Researcher: The target is SirA, the sporulation inhibitor of replication from Bacillaceae: MRHYELYIFEEDVARQYYGQESKLFYLFLEHEKARGPQKEILRKQIEYITKPIPSLFLQQKLKQDLLKLEGYKKKKNTHVIDISDRDSKAELVIGSDALYLTADGSFDVETMFFEILRKCEPTFFAFTIEEHRYGWLKPMKQEDLLRTTQV

The starting design is a 68-residue minibinder: MKPEEILKLSKEELKEYIKKSPDPKEAYKKAANYIMGGPGPFSDLSPEEKFELLKKMLPDDLKDVINE

The predicted pose of the binder on its target:
């Protein structure tokens, strides 16, 4: 079973740290490992460099795009894609500060969520602590990077 | 306010605290250095770089207060 977390980054932070994604991943890794006051400091760092999840918009967009997909179900803030003939399932929970995605079976199941989400926000950052994998759902355009670096 | 108490404030609560401070720029600078100077990827930044990093992340109305 695969566990992903997704955050929406402030655009200036995403631009400044493009190409340095390991530093962003290690922030979440250190926060996971931390306890007490250090964990709270890391939580504040995450809060300040990320944006709240636009929950109502994402709920509606996901439902709209997945409504006709066989095996799609919505339960409150949880969206489920279950492809039983391939023994593959993904569940996306919409939180206030992050999205939480679990997937089992084929990798293709979670990509159905990723393809929708990348159209909604340009700075979605996804990671899995257990597998040390991370990245942007949508690559930043070269034009945007040049605008930041000319400061 | 003590630096530790900054951790208890939400982003919006911190904005209001800074706006009501006698010296909003200094209050914001202290908060930025406390938060970004802890563990994590930002500890290598200078105090001024930490200030500028958080300044870019703040809502526009707080930018006016800080730039006074």
């Amino acid at each position: 079973m695969r566990h992903y977390e997704l955050y929406i980054f402030e655009e200036d932070v995403a631009r400044q740290y493009y190409g340095q994604e390991s530093k962003l991943f290690y922030l979440f890794l250190e926060h996971e490992k931390a306890r007490g006051p250090q964990k709270e400091i890391l939580r504040k760092q995450i809060e300040y460099i990320t944006k709240p999840i636009p929950s109502l918009f994402l709920q509606q967009k996901l439902k709209q795009d997945l409504l006709k997909l066989e095996g799609y179900k919505k339960k409150k803030n949880t969206h489920v894609i279950d492809i039983s003939d391939r023994d593959s399932k993904a569940e996306l929970v919409i939180g206030s500060d992050a999205l939480y995605l679990t997937a089992d079976g084929s990798f293709d199941v979670e990509t159905m969520f990723f393809e929708i989400l990348r159209k909604c926000e340009p700075t979605f950052f996804a990671f899995t602590i257990e597998e040390h994998r991370y990245g942007w759902l949508k690559p930043m355009k070269q034009e945007d990077l040049l605008r930041t670096t000319q400061v | 306010m003590k630096p530790e108490e900054i951790l208890k404030l939400s982003k919006e609560e911190l904005k209001e605290y800074i706006k009501k401070s006698p010296d909003p720029k200094e209050a914001y600078k202290k908060a930025a250095n406390y938060i970004m100077g802890g563990p994590g990827p930002f500890s290598d930044l200078s105090p001024e770089e930490k200030f500028e990093l958080l300044k870019k992340m703040l809502p526009d109305d707080l930018k006016d207060v800080i730039n006074e």

Where does it sit?

Modeller: On a mostly helical surface. Binder Leu14, Ile35, Leu54 and Met57 gather around SirA's Tyr48, while a loop carrying Pro39, Pro41 and Phe42 reaches SirA's Ile41, Leu27 and Tyr17. All structures and outcomes here are computed, not measured.

Researcher: Does Y34H outperform the starting design, our first incumbent?

Modeller: No, it is predicted to underperform. Binder Tyr34, in helix 3, only grazes SirA's Ile41, yet the histidine variant cannot be placed reliably. A smaller, more polar ring may suit that hydrophobic neighbour less.

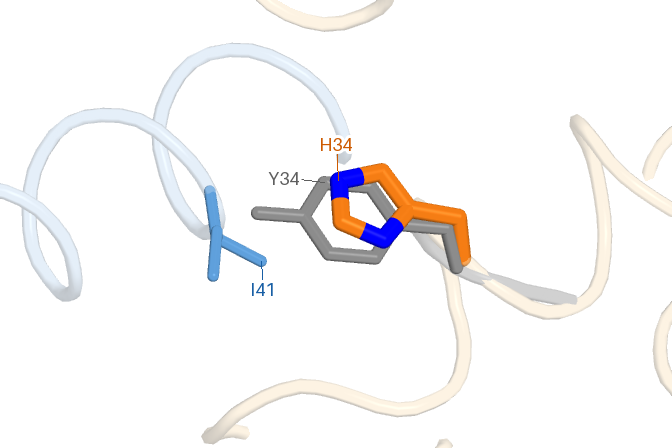
Y34H beside target Ile41, with the old side chain gray, the new one orange and target residues blue. Only one of the repeated predictions is pictured each time, with dashes for its possible hydrogen bonds; some don't hold up in repeat predictions, and the text doesn't count them.

Researcher: Would one anticipate weaker binding from K56L?

Modeller: No, comparable binding is anticipated, so the incumbent stays. In helix 4, Lys56 has no steady partner, while leucine brushes SirA's Asp12 and Gln16. Binder Leu53 gains target Tyr17, but binder Phe42 loses target Gln45.

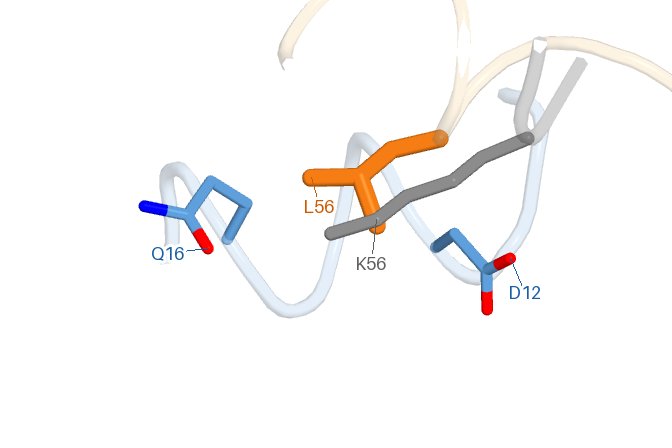
K56L with target Asp12 and Gln16.

Researcher: Should L14F/I35L/M57H be avoided?

Modeller: Yes, predicted binding drops. All three original residues lie against SirA's Tyr48, and the variant's placement is uncertain. Reshaping that hydrophobic cluster may be the cause, but no single mutation can be blamed.

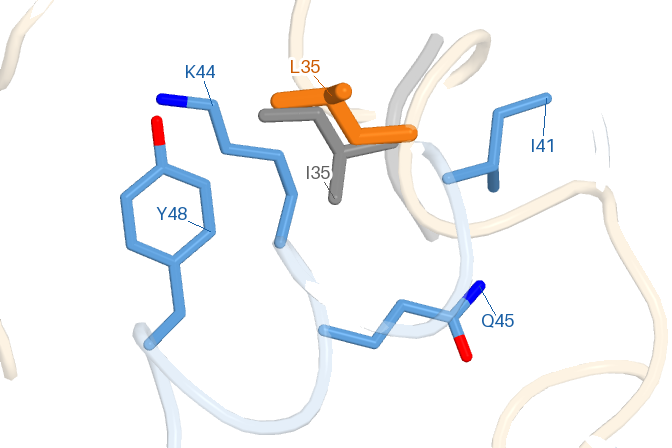
I35L with target Ile41, Lys44, Gln45 and Tyr48.

Researcher: Should I worry about L7V/L14V/Y34I?

Modeller: Yes, binding is predicted to worsen. Binder Leu7 meets SirA's Glu40, Ile41 and Lys44, and positions 14 and 34 adjoin its Tyr48 and Ile41. No dependable arrangement emerges; smaller, beta-branched replacements may lose reach or strain their helices.

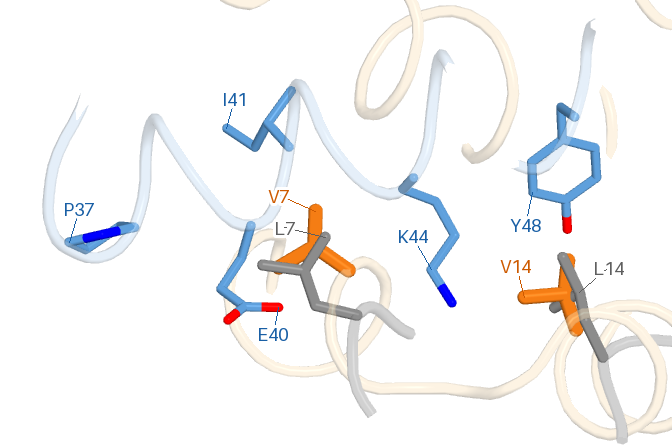
L7V/L14V with target Pro37, Glu40, Ile41, Lys44 and Tyr48.

Researcher: Is K11L/L14A/P41V expected to enhance or reduce affinity?

Modeller: It is expected to reduce it greatly. Binder Lys11 and Leu14 both touch SirA's Tyr48, and binder Pro41 rests against its Lys23 and Leu27. Charge, bulk and loop rigidity go together, and the resulting contacts are unresolved.

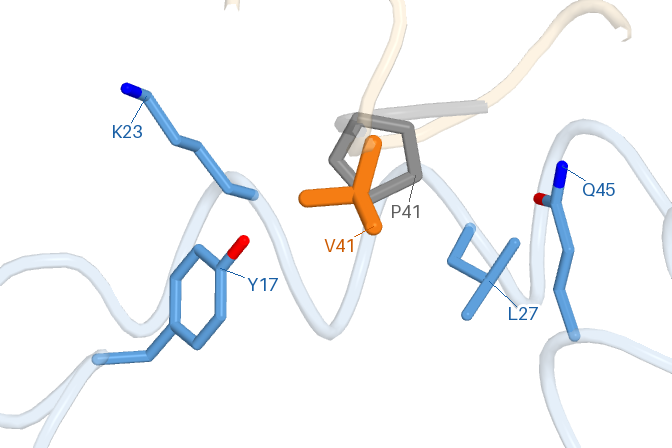
P41V with target Tyr17, Lys23, Leu27 and Gln45.

Researcher: Would L14F/M36L/D64E leave binding unaffected?

Modeller: No, predicted binding rises, and this becomes the incumbent. Binder Phe14 keeps the contact with SirA's Tyr48, Leu36 keeps that with its Gln45, and position 64 stays off the interface. Binder Lys11 gains a hydrogen bond to target Glu47's backbone, while binder Phe42 loses target Gln45. Aromatic pairing may help, though no mutation is isolated. L14F also appeared in an unfavourable combination, so its companions seem to matter.

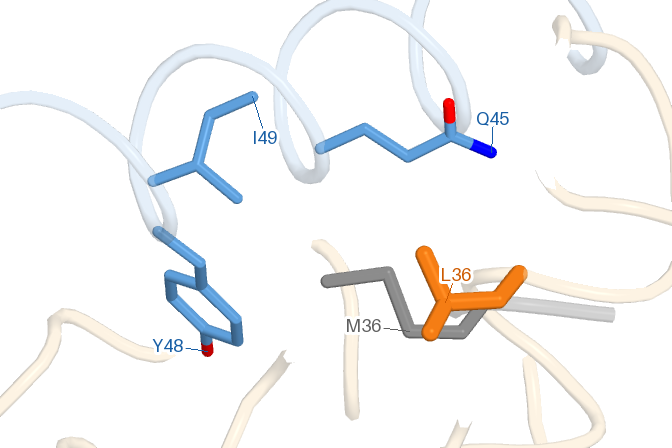
M36L with target Gln45, Tyr48 and Ile49.

Researcher: Does F42M outperform this incumbent?

Modeller: No, it is predicted to fall far short. The binder's Phe42 sits against SirA's Tyr17, Leu27 and Ile49, whereas the methionine variant has no clear placement. A flexible chain apparently cannot replace the flat ring.

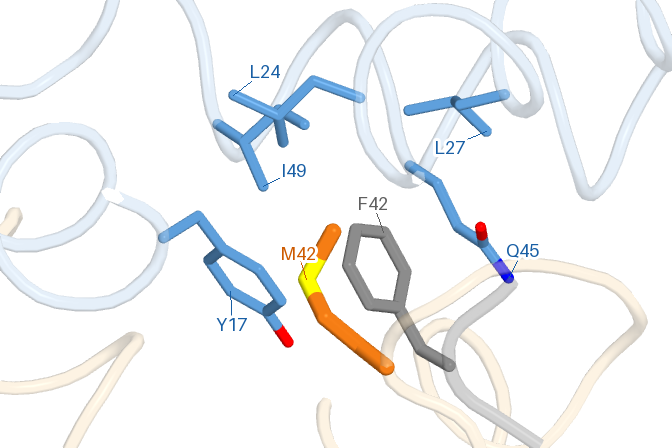
F42M with target Tyr17, Leu24, Leu27, Gln45 and Ile49.

Researcher: Would one anticipate G38P binding less well?

Modeller: No, better binding is anticipated, and it is carried forward. Glycine has no steady contact and proline only skims SirA's Ile41, so loop stiffening is a plausible cause. Binder Lys56, Met57 and Leu58 gain contacts with target Gln16, Ile49 and Tyr48 respectively, while binder Leu36, Phe42 and Leu53 lose target Gln45, Leu27 and Val13.

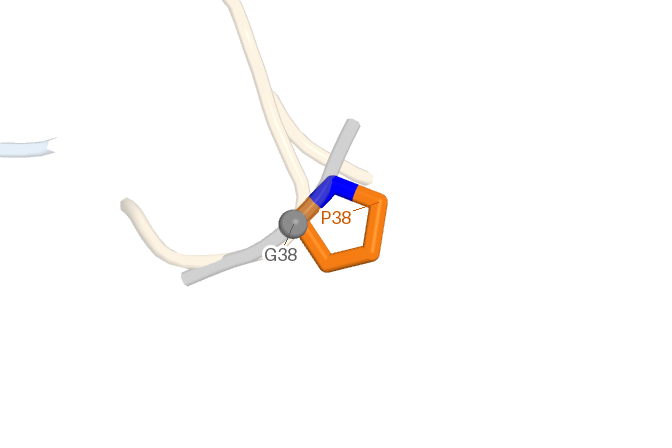
G38P, with no target residue near enough to draw.

Researcher: Should L7S/I35L/P39D be avoided?

Modeller: Yes, predicted binding drops steeply. Binder Leu7 and Pro39 both cover SirA's Ile41, and binder Ile35 meets its Gln45 and Tyr48. The variant's position is unresolved. Polar replacements plausibly suit that hydrophobic patch poorly, though I35L may contribute.

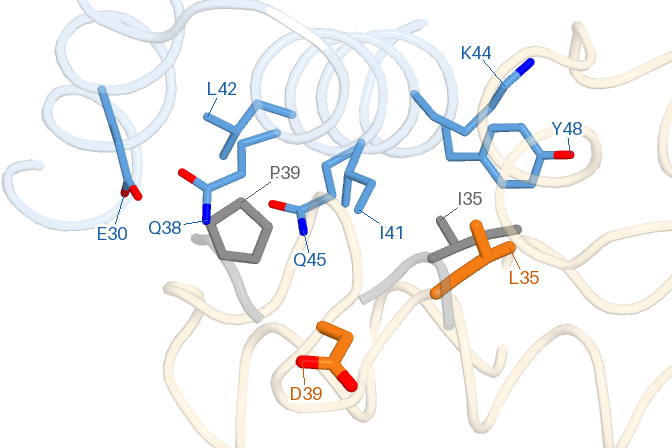
I35L/P39D laid onto the earlier design's pose, with target Ile41, Leu42, Gln45 and Tyr48.

Researcher: Should I worry about K56L on the present incumbent?

Modeller: No, it is predicted to enhance binding, and it is kept. Leucine gives up lysine's hydrogen bond to SirA's Gln16 but nestles against both that residue and Asp12, while binder Tyr34 settles onto target Ile41. This mutation was neutral earlier; the intervening changes may have brought position 56 within better reach.

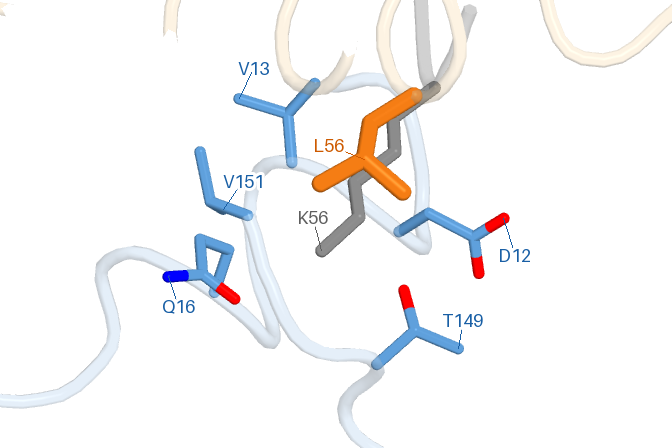
K56L with target Asp12, Val13 and Gln16.

Researcher: Is Y28F expected to enhance or reduce affinity?

Modeller: Neither is expected, so it is not kept. Both rings, in helix 3, lack a steady target contact, so the hydroxyl seems dispensable.

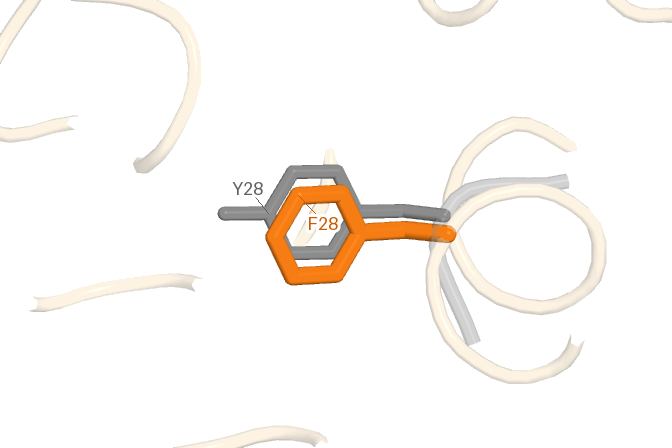
Y28F, with no target residue near enough to draw.

Researcher: Would K11M/E49K/M57R leave binding unaffected?

Modeller: No, predicted binding falls sharply. By this round, binder Lys11 forms a salt bridge with SirA's Glu10, and binder Met57 lies against its Val13, Tyr48 and Ile49; binder Glu49 has no steady partner. The variant cannot be placed reliably. Losing the bridge or burying arginine's charge could each be costly.

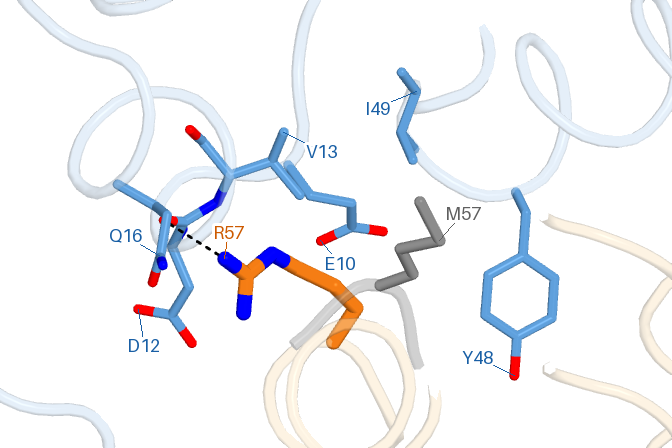
M57R with target Val13, Tyr48 and Ile49.

Researcher: Does K30Q outperform the incumbent?

Modeller: No, they are predicted to perform alike, and Lys30 stays. Neither side chain engages SirA steadily from this helix 3 position.

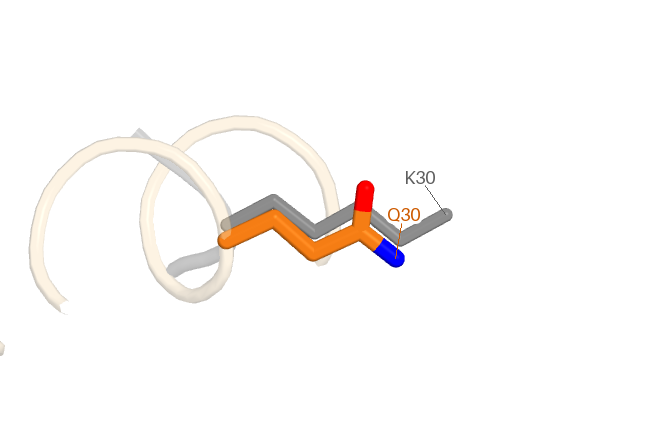
K30Q, with no target residue near enough to draw.

Researcher: Would one anticipate weaker binding from F42Q?

Modeller: Yes, far weaker binding is anticipated. Binder Phe42 leans on SirA's Tyr17, and glutamine leaves the complex ill-defined. Together with the methionine result, this suggests the aromatic ring matters.

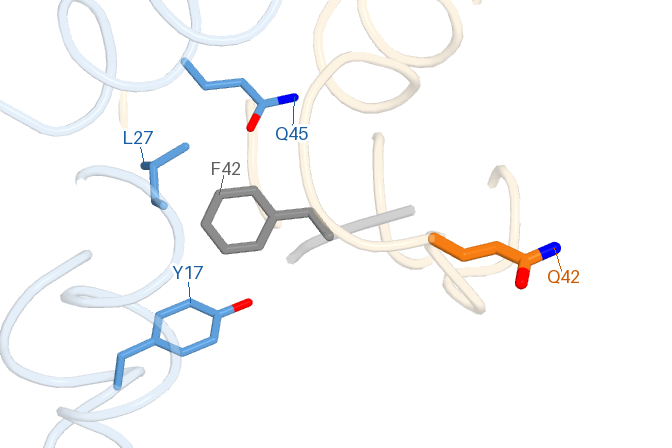
F42Q laid onto the earlier design's pose, with target Tyr17, Leu27 and Gln45.

Researcher: Should P39V be avoided?

Modeller: Yes, modelled binding drops. Valine keeps proline's contacts with SirA's Gln38, Ile41 and Leu42 and the backbone hydrogen bond to its Gln45, and binder Leu36 and Pro38 even gain contacts. That doesn't explain the loss; proline's restraint on the loop might.

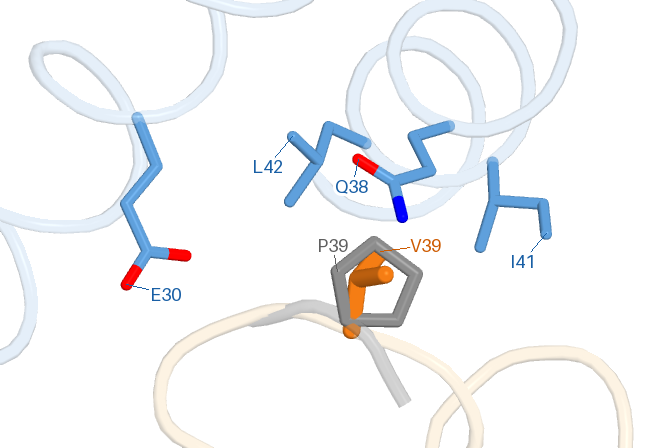
P39V with target Glu30, Gln38, Ile41 and Leu42.

Researcher: Should I worry about L56Y?

Modeller: Yes, binding is predicted to worsen greatly. Tyrosine retains SirA's Asp12 but loses its Gln16, and binder Tyr34 parts from target Ile41. The ring may be too bulky to sit as leucine does.

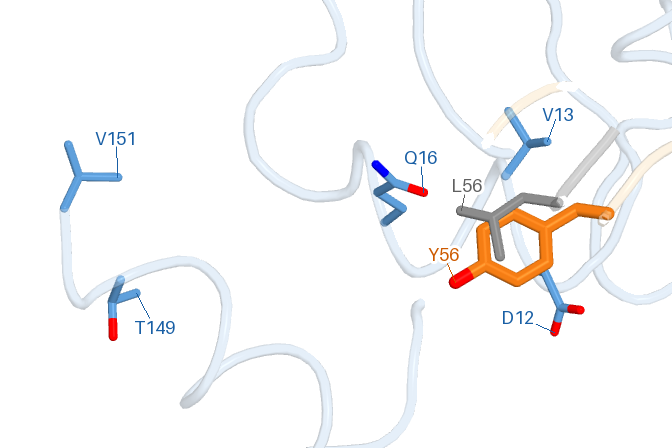
L56Y with target Asp12, Val13 and Gln16.

Researcher: Is K11M expected to enhance or reduce affinity?

Modeller: A large reduction is expected. From helix 2, Lys11 bridges to SirA's Glu10, lies along its Tyr48 and hydrogen-bonds to its Thr50 backbone. The variant has no trustworthy placement. Methionine is similarly long but can make neither polar bond, which points to lysine's charged tip.

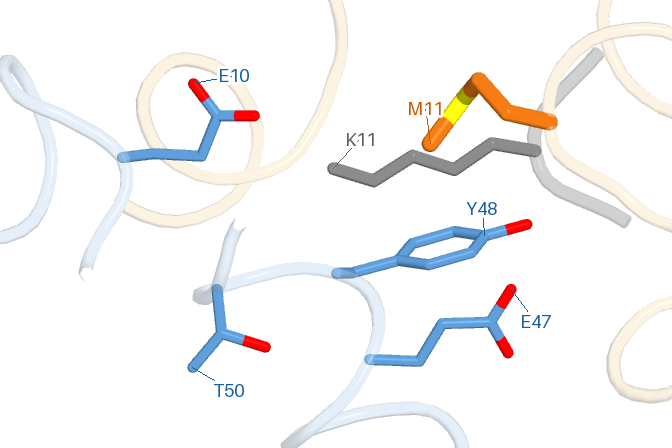
K11M laid onto the earlier design's pose, with target Glu10, Glu47, Tyr48 and Thr50.

Researcher: Which design is best overall?

Modeller: The one carrying L14F/M36L/G38P/K56L/D64E, with a confidently modelled interface and far better predicted binding than the start: MKPEEILKLSKEEFKEYIKKSPDPKEAYKKAANYILGPPGPFSDLSPEEKFELLKLMLPDDLKEVINE

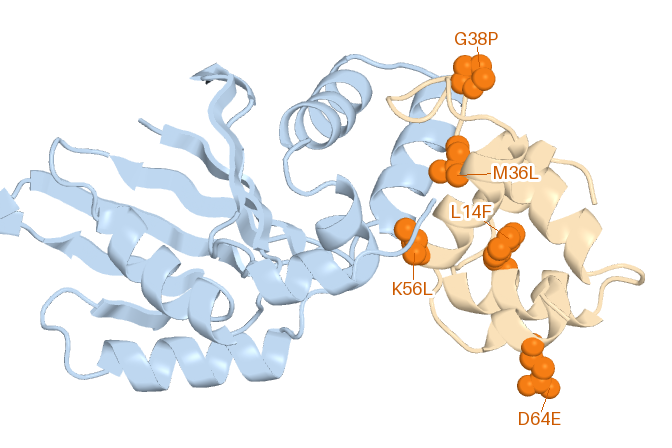
The final complex, with the target pale blue, the binder pale orange and side chains differing from the start as orange spheres.

Researcher: What does SirA want from a binder?

Modeller: The predictions favor hydrophobic cover for target Tyr48, from binder Ile35, Leu54, Met57 and Leu58, and for target Ile41, from binder Leu7, Tyr34 and Pro39. Backbone hydrogen bonds to SirA's Lys44 and Gln45 accompany that packing.

They also favor lysine at binder position 11 facing target Glu10, prolines at 38 and 39, phenylalanine at 42 against target Tyr17 and, with the other retained mutations, leucine at 56. L14F/M36L/D64E is supported only as a set.

They argue against methionine at 11, histidine at 34, valine at 39, removing the ring at 42, tyrosine at 56, and combinations that shrink the hydrophobic contact residues or make them polar.